Mutant-by-mutant review of an antibody Fv against a bacterial HPr domain-containing protein

The target is an HPr domain-containing protein from Bacteria, with this sequence: MITKNITVDPASVADASTTAMLVQIASQFDSSIHVKYGERQFNAKSIMGMMTLGITPGAEIAVTADGSDEQGAIDRISDFLSAK
The binder is an antibody Fv, numbered here sequentially along each chain, and its starting sequence is: VH: EVQLQESGPSLVKPSQTLSLTCSVTGDSIDDDFESWIRKFPGNKLEYMGYIVGEVYTHYHPSLKSRISITRDTSKNQHYLQLSSVTTEDTATYYCANPIRKYWGEGTLVTVSA VL: DIVLTQSPATLSVTPGDSVSLSCRASQSIRSALHWYQQKSHESPRLLIKYAKNLASGIPSRFSGSGSGTDFTLSINSVETEDFGMYFCQQTYGEQQTFGGGTKLEIK

The two are predicted to dock like this:
């Protein structure tokens, strides 16, 4: 199980497109993946959960992956969300 | 066992709206992604777009002005509408789950006067 | 748009031959590349997901390799049921795209 704290790129755009892409990325992995923002936590593979979570540019989030491909999941999600 | 099946007319006249239905069995489309893909004569594949949830769609930029993807979770169906069709829209149309990469059997739609 | 270029367009072989099919992306797509087989009058069948991961139920004679821009599907000892069309697909961008296909046919 790996947890990584990520600052979402402050220059990004908070929109449904970004959330939909994050869910698609998370769904490629067999690991269980959860995103915590403030006191709320949702399954990264649930579009309804992730839309409810409401991640914005500059957000400080914690991503937890647990499974056989957990390191790959964390790396890919961090790459997608972090500043370029 | 998830199964996807396309249905709708096989012949559409130019300038009309092409309307197709994808019926999904074996899983709920609630909280999931649903997409449409078409294969032109000559084996070119084009990803037309997807819908997820009740609120978000993505469409191919070249189709954006004339495409609509919608869904009805109570019927476990999603739909494609493509307006103002021309003969260049003749293709085999597939519905697909872009996450699990399951495809329907496809339905040939011919646009002809 | 991310363009995928498949080569060769047609590959004629005898059963038992080993072959490699190429897919090149116009920009890095990391490992977000998938391979499909499509036989006449059938829907595409997923072979390889994420460049190298064999899909469920696919024979081990199929393998995938590559990352970034250059990807290869390999078939070790082609069997008669392997003839058909092969497509690559990228899911790195929100607008997914497909290669033009490689036809694998009997010599």
């Amino acid at each position: 199980m790996i947890t990584k704290n990520i600052t979402v790129d402050p220059a990004s755009v908070a929109d449904a497109s970004t959330t939909a892409m994050l869910v698609q990325i998370a769904s490629q992995f067999d690991s269980s993946i959860h995103v915590k923002y403030g006191e709320r936590q949702f399954n990264a593979k649930s579009i309804m959960g992730m839309m409810t979570l409401g991640i914005t540019p500059g957000a400080e989030i914690a991503v937890t992956a647990d499974g056989s491909d957990e390191q790959g999941a964390i790396d890919r999600i961090s790459d997608f969300l972090s500043a370029k | 066992e998830v199964q996807l099946q396309e249905s709708g007319p096989s012949l559409v006249k130019p300038s009309q709206t092409l309307s197709l239905t994808c019926s999904v069995t074996g899983d709920s489309i609630d909280d999931d992604f649903e997409s449409w893909i078409r294969k032109f004569p000559g084996n070119k594949l084009e990803y037309m777009g997807y819908i997820v949830g009740e609120v978000y769609t993505h469409y191919h930029p070249s189709l954006k002005s004339r495409i609509s993807i919608t869904r009805d979770t109570s019927k476990n169906q999603h739909y494609l509408q493509l307006s103002s069709v021309t003969t260049e829209d003749t293709a085999t149309y597939y519905c697909a789950n872009p996450i699990r990469k399951y495809w329907g059997e496809g339905t040939l739609v011919t646009v002809s006067a | 748009d991310i363009v995928l270029t498949q080569s060769p367009a047609t590959l004629s072989v005898t059963p038992g031959d080993s072959v490699s099919l190429s897919c090149r992306a116009s920009q890095s797509i990391r490992s977000a590349l998938h391979w499909y087989q499509q036989k006449s009058h059938e829907s595409p069948r997923l072979l390889i997901k994420y460049a190298k991961n064999l899909a469920s139920g696919i024979p081990s004679r199929f393998s995938g390799s590559g990352s970034g821009t250059d990807f290869t599907l390999s078939i070790n000892s082609v069997e008669t049921e392997d003839f058909g069309m092969y497509f690559c697909q990228q899911t790195y961008g929100e607008q997914q795209t497909f290669g033009g296909g490689t036809k694998l046919e009997i010599k």
The structures are computed, and so is every effect on binding reported here; nothing was measured.

The first mutant carries p.Arg30Asp/p.Tyr92Asp, both in VL. The comment attached to the pair is that it seems, by prediction, to hurt binding badly, so the parent remains the starting design. In the parent, Arg30 in CDR-L1 forms a salt bridge with target Asp79, and Tyr92 in CDR-L3 packs on target Arg76. In the mutant the binder sits differently on the target: Asp30 hydrogen-bonds to target His34, while Asp92 packs on target Asn43 and bonds to it through both backbone and side chain. A likely reason is charge, since an aspartate at position 30 cannot pair with Asp79 as arginine does. The two mutations came together, so their shares of the loss are unknown.

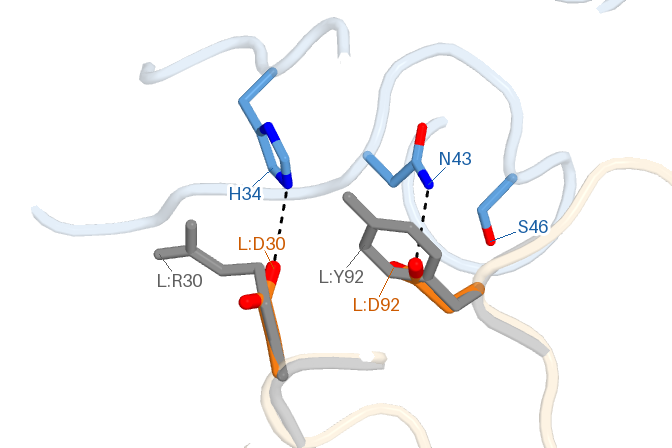
VL p.Arg30Asp and p.Tyr92Asp, old side chains gray and new ones orange, with target His34, Asn43 and Ser46 in blue and the old binder laid onto the new pose. These views use one predicted model apiece and draw its polar contacts as dashes; the discussion ignores those that don't recur across predictions.

The next mutant changes one CDR-H1 residue, p.Phe33Gly in VH. With this mutation the binder is likely much poorer than the parent, which stays as it was. Phe33 packs on target Ala20, Val23 and Gln24, a largely apolar stretch of helix. Glycine has no side chain to cover that surface, and the model no longer settles on a binding arrangement it can trust. Lost apolar contact is the probable cause.

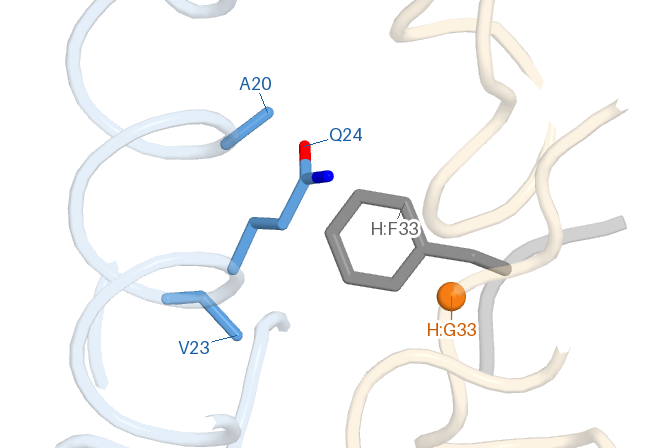
VH p.Phe33Gly beside target Ala20, Val23 and Gln24.

Position 33 changes again in the following mutant, p.Phe33Leu/p.Tyr56Gly in VH. Assuming the binder acquires both, the complex with the target is predicted to be far less stable, and the parent is kept. Phe33 has the contacts just described; Tyr56, in CDR-H2, packs on target Ala16, Ser17 and Ala20. Neither new residue has a reliably placed contact. Leucine is still apolar, whereas glycine removes the Tyr56 side chain entirely, so the glycine may matter more, but this pair cannot prove it.

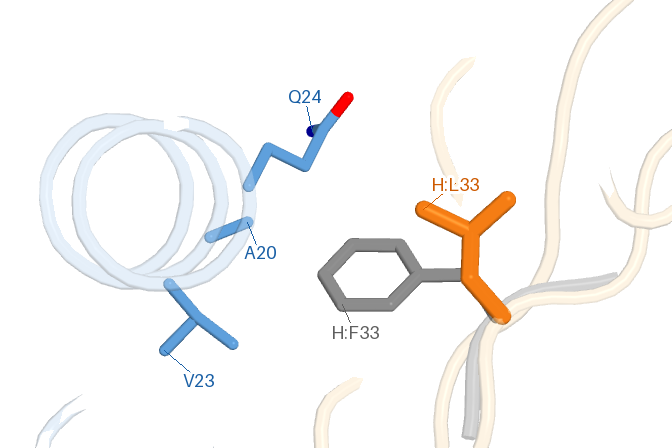
VH p.Phe33Leu beside target Ala20, Val23 and Gln24, the mutant laid onto the earlier design's pose.

Next comes p.Asp31Lys/p.Tyr50Leu in VH. Adding the two to the binder should make binding much weaker, according to the prediction, and the parent is unchanged. Asp31, in CDR-H1, hydrogen-bonds to target Ser46 and to the backbone of Ile47 and Met48, and also packs on Met48. Tyr50, in CDR-H2, packs on target Ala20 and hydrogen-bonds to Gln24. The mutant has no dependable pose. Lysine reverses the charge at 31, and leucine cannot hydrogen-bond through its side chain at 50; either change could be responsible.

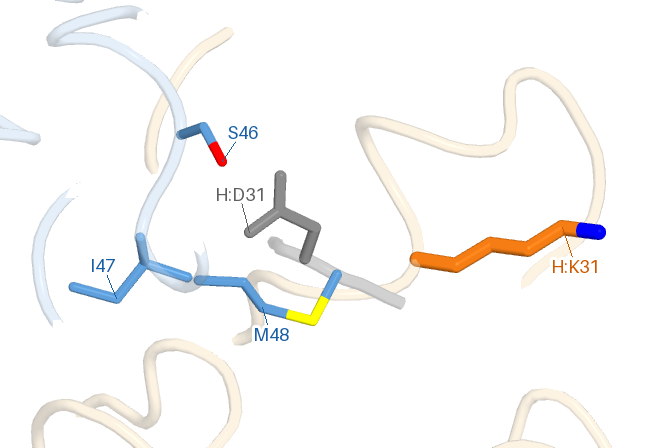
VH p.Asp31Lys beside target Ser46, Ile47 and Met48, the mutant laid onto the earlier design's pose.

The mutant after that is p.Asp30Pro/p.Tyr56Phe in VH. The comment here is that the pair seems to hurt binding, again a prediction, and the parent does not change. Asp30 has only a marginal contact with target Met48, and Pro30 has no steady one. Phe56 leaves Ala16, Ser17 and Ala20 and packs instead on target Ile47, Met48 and Met51. Phe33, Tyr50 and Val52 each pick up a packing contact, but Asp31 loses its hydrogen bonds to Ser46 and to the backbone of Ile47 and Met48. That loss of polar contact plausibly outweighs the gains. Which mutation causes it is unresolved.

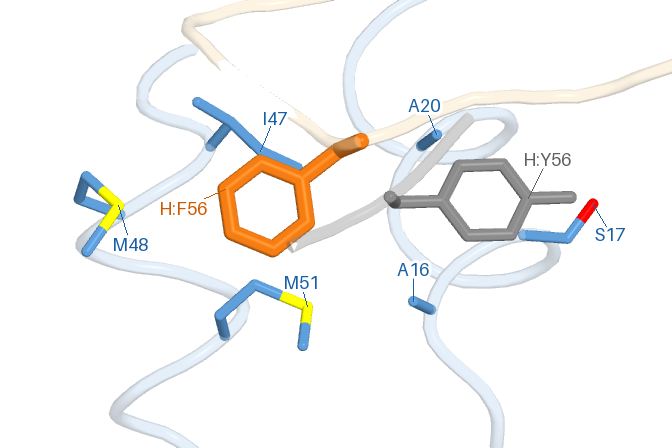
VH p.Tyr56Phe with target Ala16, Ser17, Ala20, Ile47, Met48 and Met51.

Position 50 is then tested alone, with p.Tyr50Ala in VH. The mutated binder is likely far poorer than the parent, which is retained. Alanine is too small to replace tyrosine's packing on target Ala20 and has no side-chain group to hydrogen-bond with Gln24. No trustworthy pose emerges. With nothing else altered, the predicted loss belongs to this position.

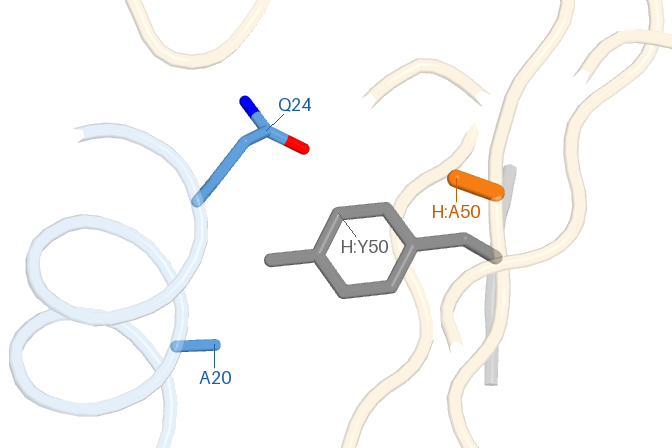
VH p.Tyr50Ala beside target Ala20 and Gln24.

Another CDR-H2 residue changes in the next mutant, p.Val55Trp in VH. Assuming the binder acquires it, the complex with the target is predicted to be more stable, and this mutant becomes the new parent. Val55 hardly reaches target Met51. Trp55 packs on Ile47, Met48 and Met51, and Phe33 gains packing on Ile47. The price is the set of Asp31 hydrogen bonds to Ser46 and to the backbone of Ile47 and Met48. The large aromatic side chain probably repays it by covering apolar target surface that valine left open.

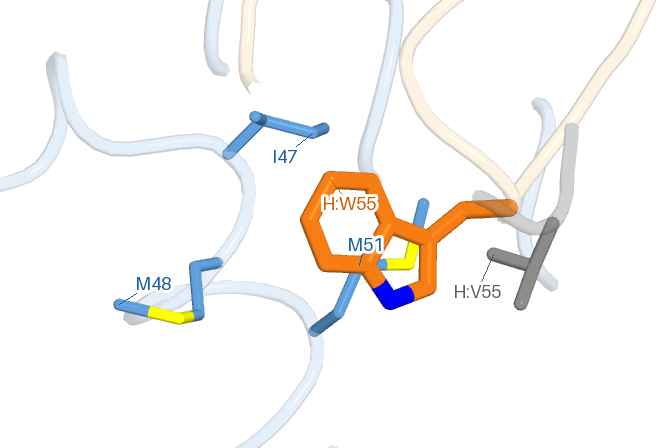
VH p.Val55Trp beside target Ile47, Met48 and Met51.

On the Trp55 parent, the next mutation is p.Thr91Ser in VL, within CDR-L3. Adding it to the binder should make binding no different, by prediction, and the parent stays. Thr91 only grazes target Met21, and Ser91 has no lasting contact. Elsewhere, Asp31 of VH regains a hydrogen bond to the backbone of Met48. Exchanging one small hydroxyl side chain for another where the target is hardly touched would be expected to change little.

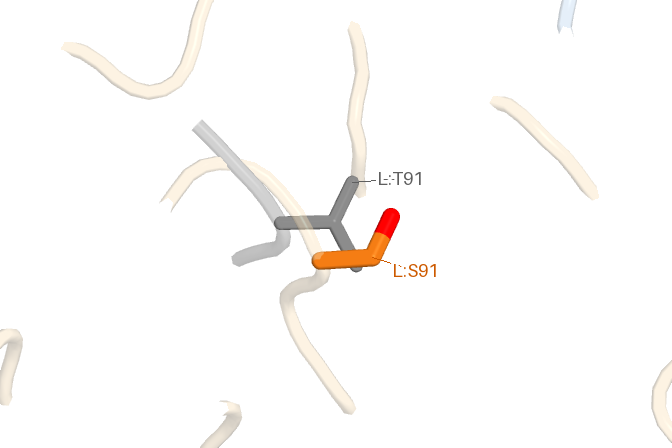
VL p.Thr91Ser, with no target residue close enough to be drawn.

Nearby in CDR-L3 is p.Glu94Leu in VL. The comment attached to it is that it seems to hurt binding, as a prediction, so the Trp55 parent is kept. Glu94 packs on target Met21, and so does Leu94. The listed contacts therefore do not explain the loss.

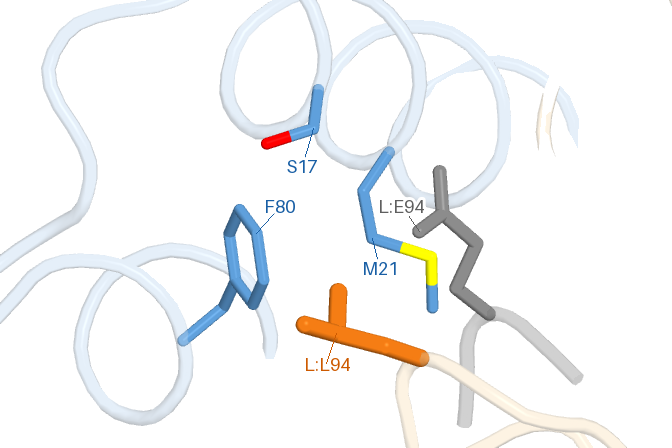
VL p.Glu94Leu with target Ser17, Met21 and Phe80.

The next mutant returns to CDR-H2 with p.Tyr50Phe in VH. It is likely a poorer binder than the parent, which is unchanged. Phenylalanine keeps the ring but lacks the hydroxyl. The hydrogen bond to target Gln24 disappears, as does the packing on Ala20, leaving slight contact with Gln24; Phe33 also loses its packing on Ile47. The missing hydroxyl is the likeliest reason.

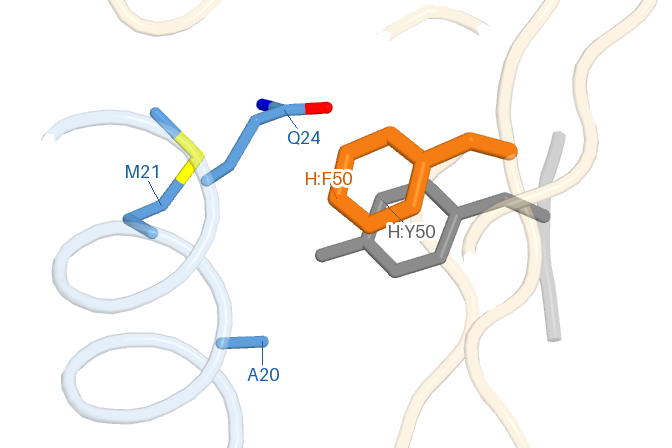
VH p.Tyr50Phe with target Ala20, Met21 and Gln24.

Two VH positions change together in p.Phe33Asn/p.Tyr56Asn. Assuming the binder acquires both, the complex is predicted to be far less stable, and the parent holds. Phe33 packs on target Ala20, Val23, Gln24 and Ile47, but Asn33 only on Gln24. Tyr56 packs on Ala16, Ser17 and Ala20, but Asn56 only on Ala20. The pose shifts: Val52 gains packing on Ala20 and Val23, and VL Lys49 gains a salt bridge with target Asp30. Meanwhile Tyr50 loses both its contacts and Trp55 its packing on Ile47. Small polar side chains are probably a poor substitute for two aromatic ones here, though the pair does not separate them.

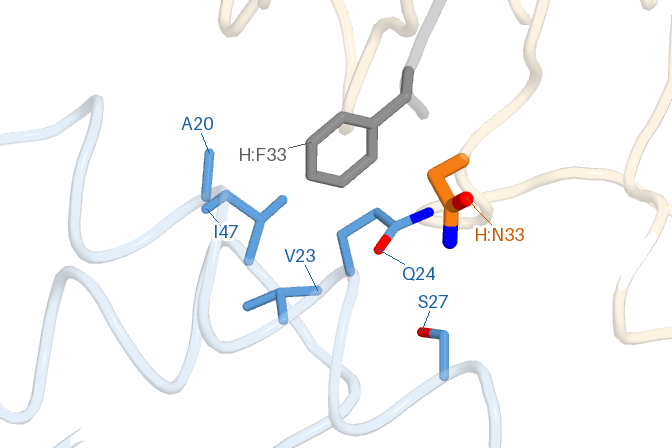
VH p.Phe33Asn with target Ala20, Val23, Gln24, Ser27 and Ile47.

Leucine comes back at position 33 in the next mutant, p.Phe33Leu/p.Ile99Leu in VH. Adding both should make binding tighter, by prediction, and this mutant becomes the parent. Leu33 keeps only the packing on target Gln24, and residue 99, in CDR-H3, moves from Gln24 and Ser27 to Gln28. Tyr50 loses its packing on Ala20 and its hydrogen bond to Gln24. In the shifted pose, however, Asp30 forms a salt bridge with target Lys45, and Asp31 packs on Ser27 and Lys45. The opposite charges of Asp30 and Lys45 offer a plausible reason for the gain. Neither leucine can be credited alone.

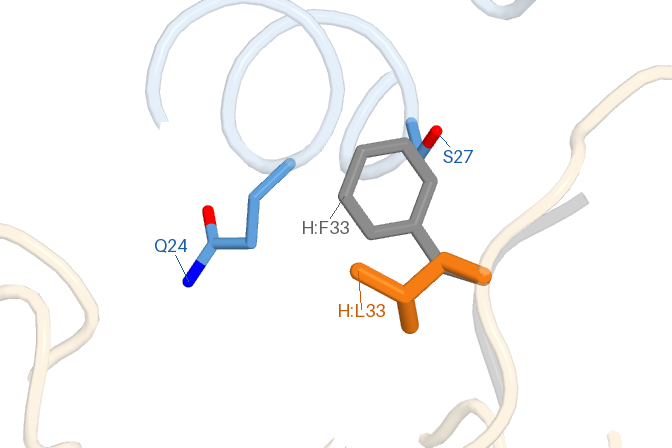
VH p.Phe33Leu with target Gln24 and Ser27, the old binder laid onto the new pose.

On this parent, position 91 is tested again with p.Thr91Ala in VL. The comment is that it seems to hurt binding badly, once more a prediction, and the parent stands. In the new pose Thr91 hydrogen-bonds to target Gln28 through both backbone and side chain; Ala91 keeps only the backbone bond. The pose shifts, and the contacts of VH Asp30 and Asp31 with Lys45 and Ser27 are lost, despite gains by Tyr50, Leu99 and VL Arg30. Losing the hydroxyl probably starts the trouble.

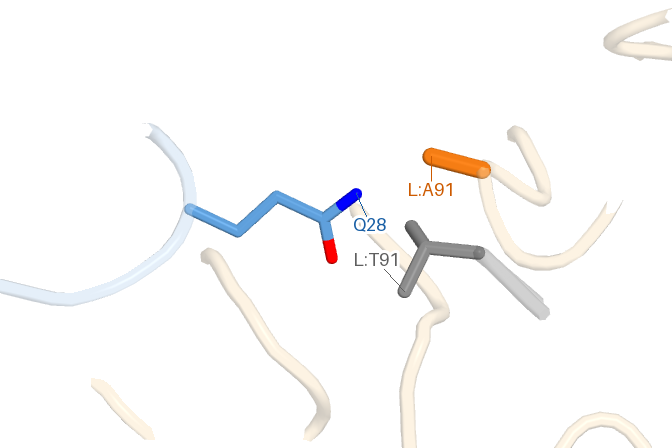
VL p.Thr91Ala beside target Gln28.

The following mutant is p.Tyr56Arg in VH. It is likely a poorer binder than the parent, which is kept. Tyr56 packs on target Ser17 and Ala20, and Arg56 on Ala16 and Ala20. The amount of packing looks similar, so the likelier problem is placing a charged side chain against small, mostly apolar residues.

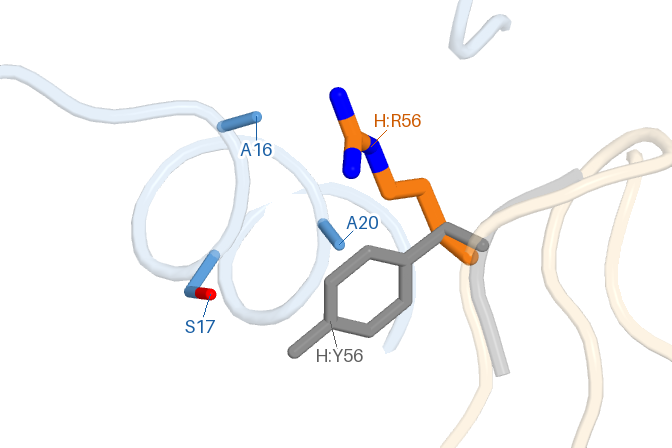
VH p.Tyr56Arg with target Ala16, Ser17 and Ala20.

In CDR-L2, the next mutation is p.Tyr50Gly in VL. Assuming the binder acquires it, the complex is predicted to be less stable, and the parent remains. This Tyr50 hydrogen-bonds to target Gln28 and packs on Phe29 and Arg76. Gly50 has no steady contact, and a new bond from the backbone of Thr91 to Arg76 does not make up for it. Loss of the whole aromatic side chain is the simple explanation.

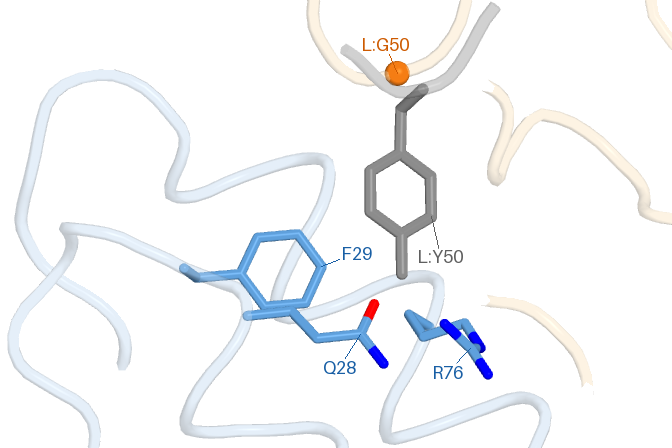
VL p.Tyr50Gly with target Gln28, Phe29 and Arg76.

The same position changes again in a mutant pairing p.Val52Pro in VH with p.Tyr50Asp in VL. Adding both should make binding much weaker, by prediction, and the parent is unchanged. Val52 packs on target Val23 and Ile47, while Pro52 barely reaches Ala20 and Ile47. Asp50 keeps only faint contact with Phe29. The VH contacts of Asp30 and Asp31 with Lys45 and Ser27 also go, along with the backbone-to-backbone hydrogen bond between Asp32 and Lys45. Lost side-chain contact at both sites is a reasonable cause, but the split is unknown.

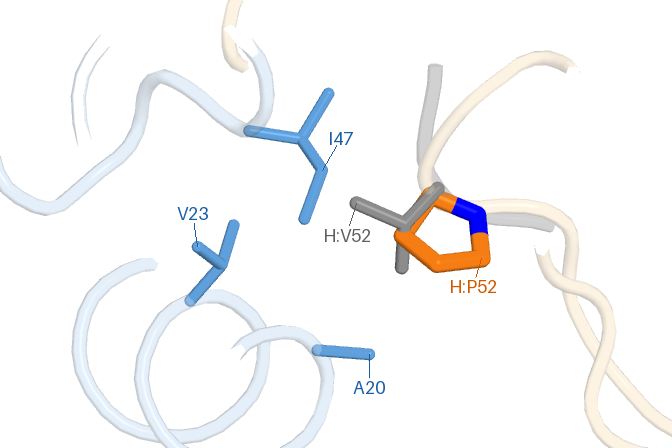
VH p.Val52Pro with target Ala20, Val23 and Ile47.

The best design overall is therefore the parent carrying p.Phe33Leu/p.Val55Trp/p.Ile99Leu in VH, with VL unchanged; it is predicted to bind far better than the starting design. Its sequence is: VH: EVQLQESGPSLVKPSQTLSLTCSVTGDSIDDDLESWIRKFPGNKLEYMGYIVGEWYTHYHPSLKSRISITRDTSKNQHYLQLSSVTTEDTATYYCANPLRKYWGEGTLVTVSA VL: DIVLTQSPATLSVTPGDSVSLSCRASQSIRSALHWYQQKSHESPRLLIKYAKNLASGIPSRFSGSGSGTDFTLSINSVETEDFGMYFCQQTYGEQQTFGGGTKLEIK

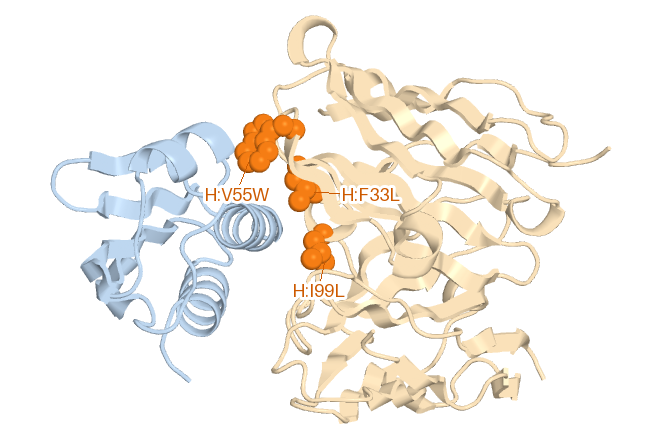
The whole final complex, target pale blue and binder pale orange, with the side chains that differ from the start as orange spheres.

What this target wants, as far as the predictions favor anything, is apolar and aromatic cover from VH framed by well-placed charges and hydrogen bonds. In CDR-H2, Trp55 packs on target Ala16 and Ile47, and Val52 on Val23 and Ile47. Tyrosine is favored at 56, against Ser17 and Ala20: every replacement there fared worse, though only arginine was tried alone. Tyrosine is also favored at VH 50, where phenylalanine and alanine each lost on their own, though both were tested before the final pose. Position 33 wants an apolar side chain; glycine failed alone, and leucine succeeded only alongside Leu99. Acidic residues suit VH 30 to 32, near Lys45 and the backbone of Ile47.

In VL, the predictions favor keeping Tyr50 for Gln28, Phe29 and Arg76, and a hydroxyl at 91 for Gln28; serine there was tested only in the earlier pose. Glu94 is better left alone, for reasons the contacts do not show. Arg30 facing Asp79 and Tyr92 on Arg76 also look worth keeping, although they were only changed together. The things to avoid are glycine or alanine at these contact positions, small polar residues in place of the VH aromatics, and acidic residues facing Asp79.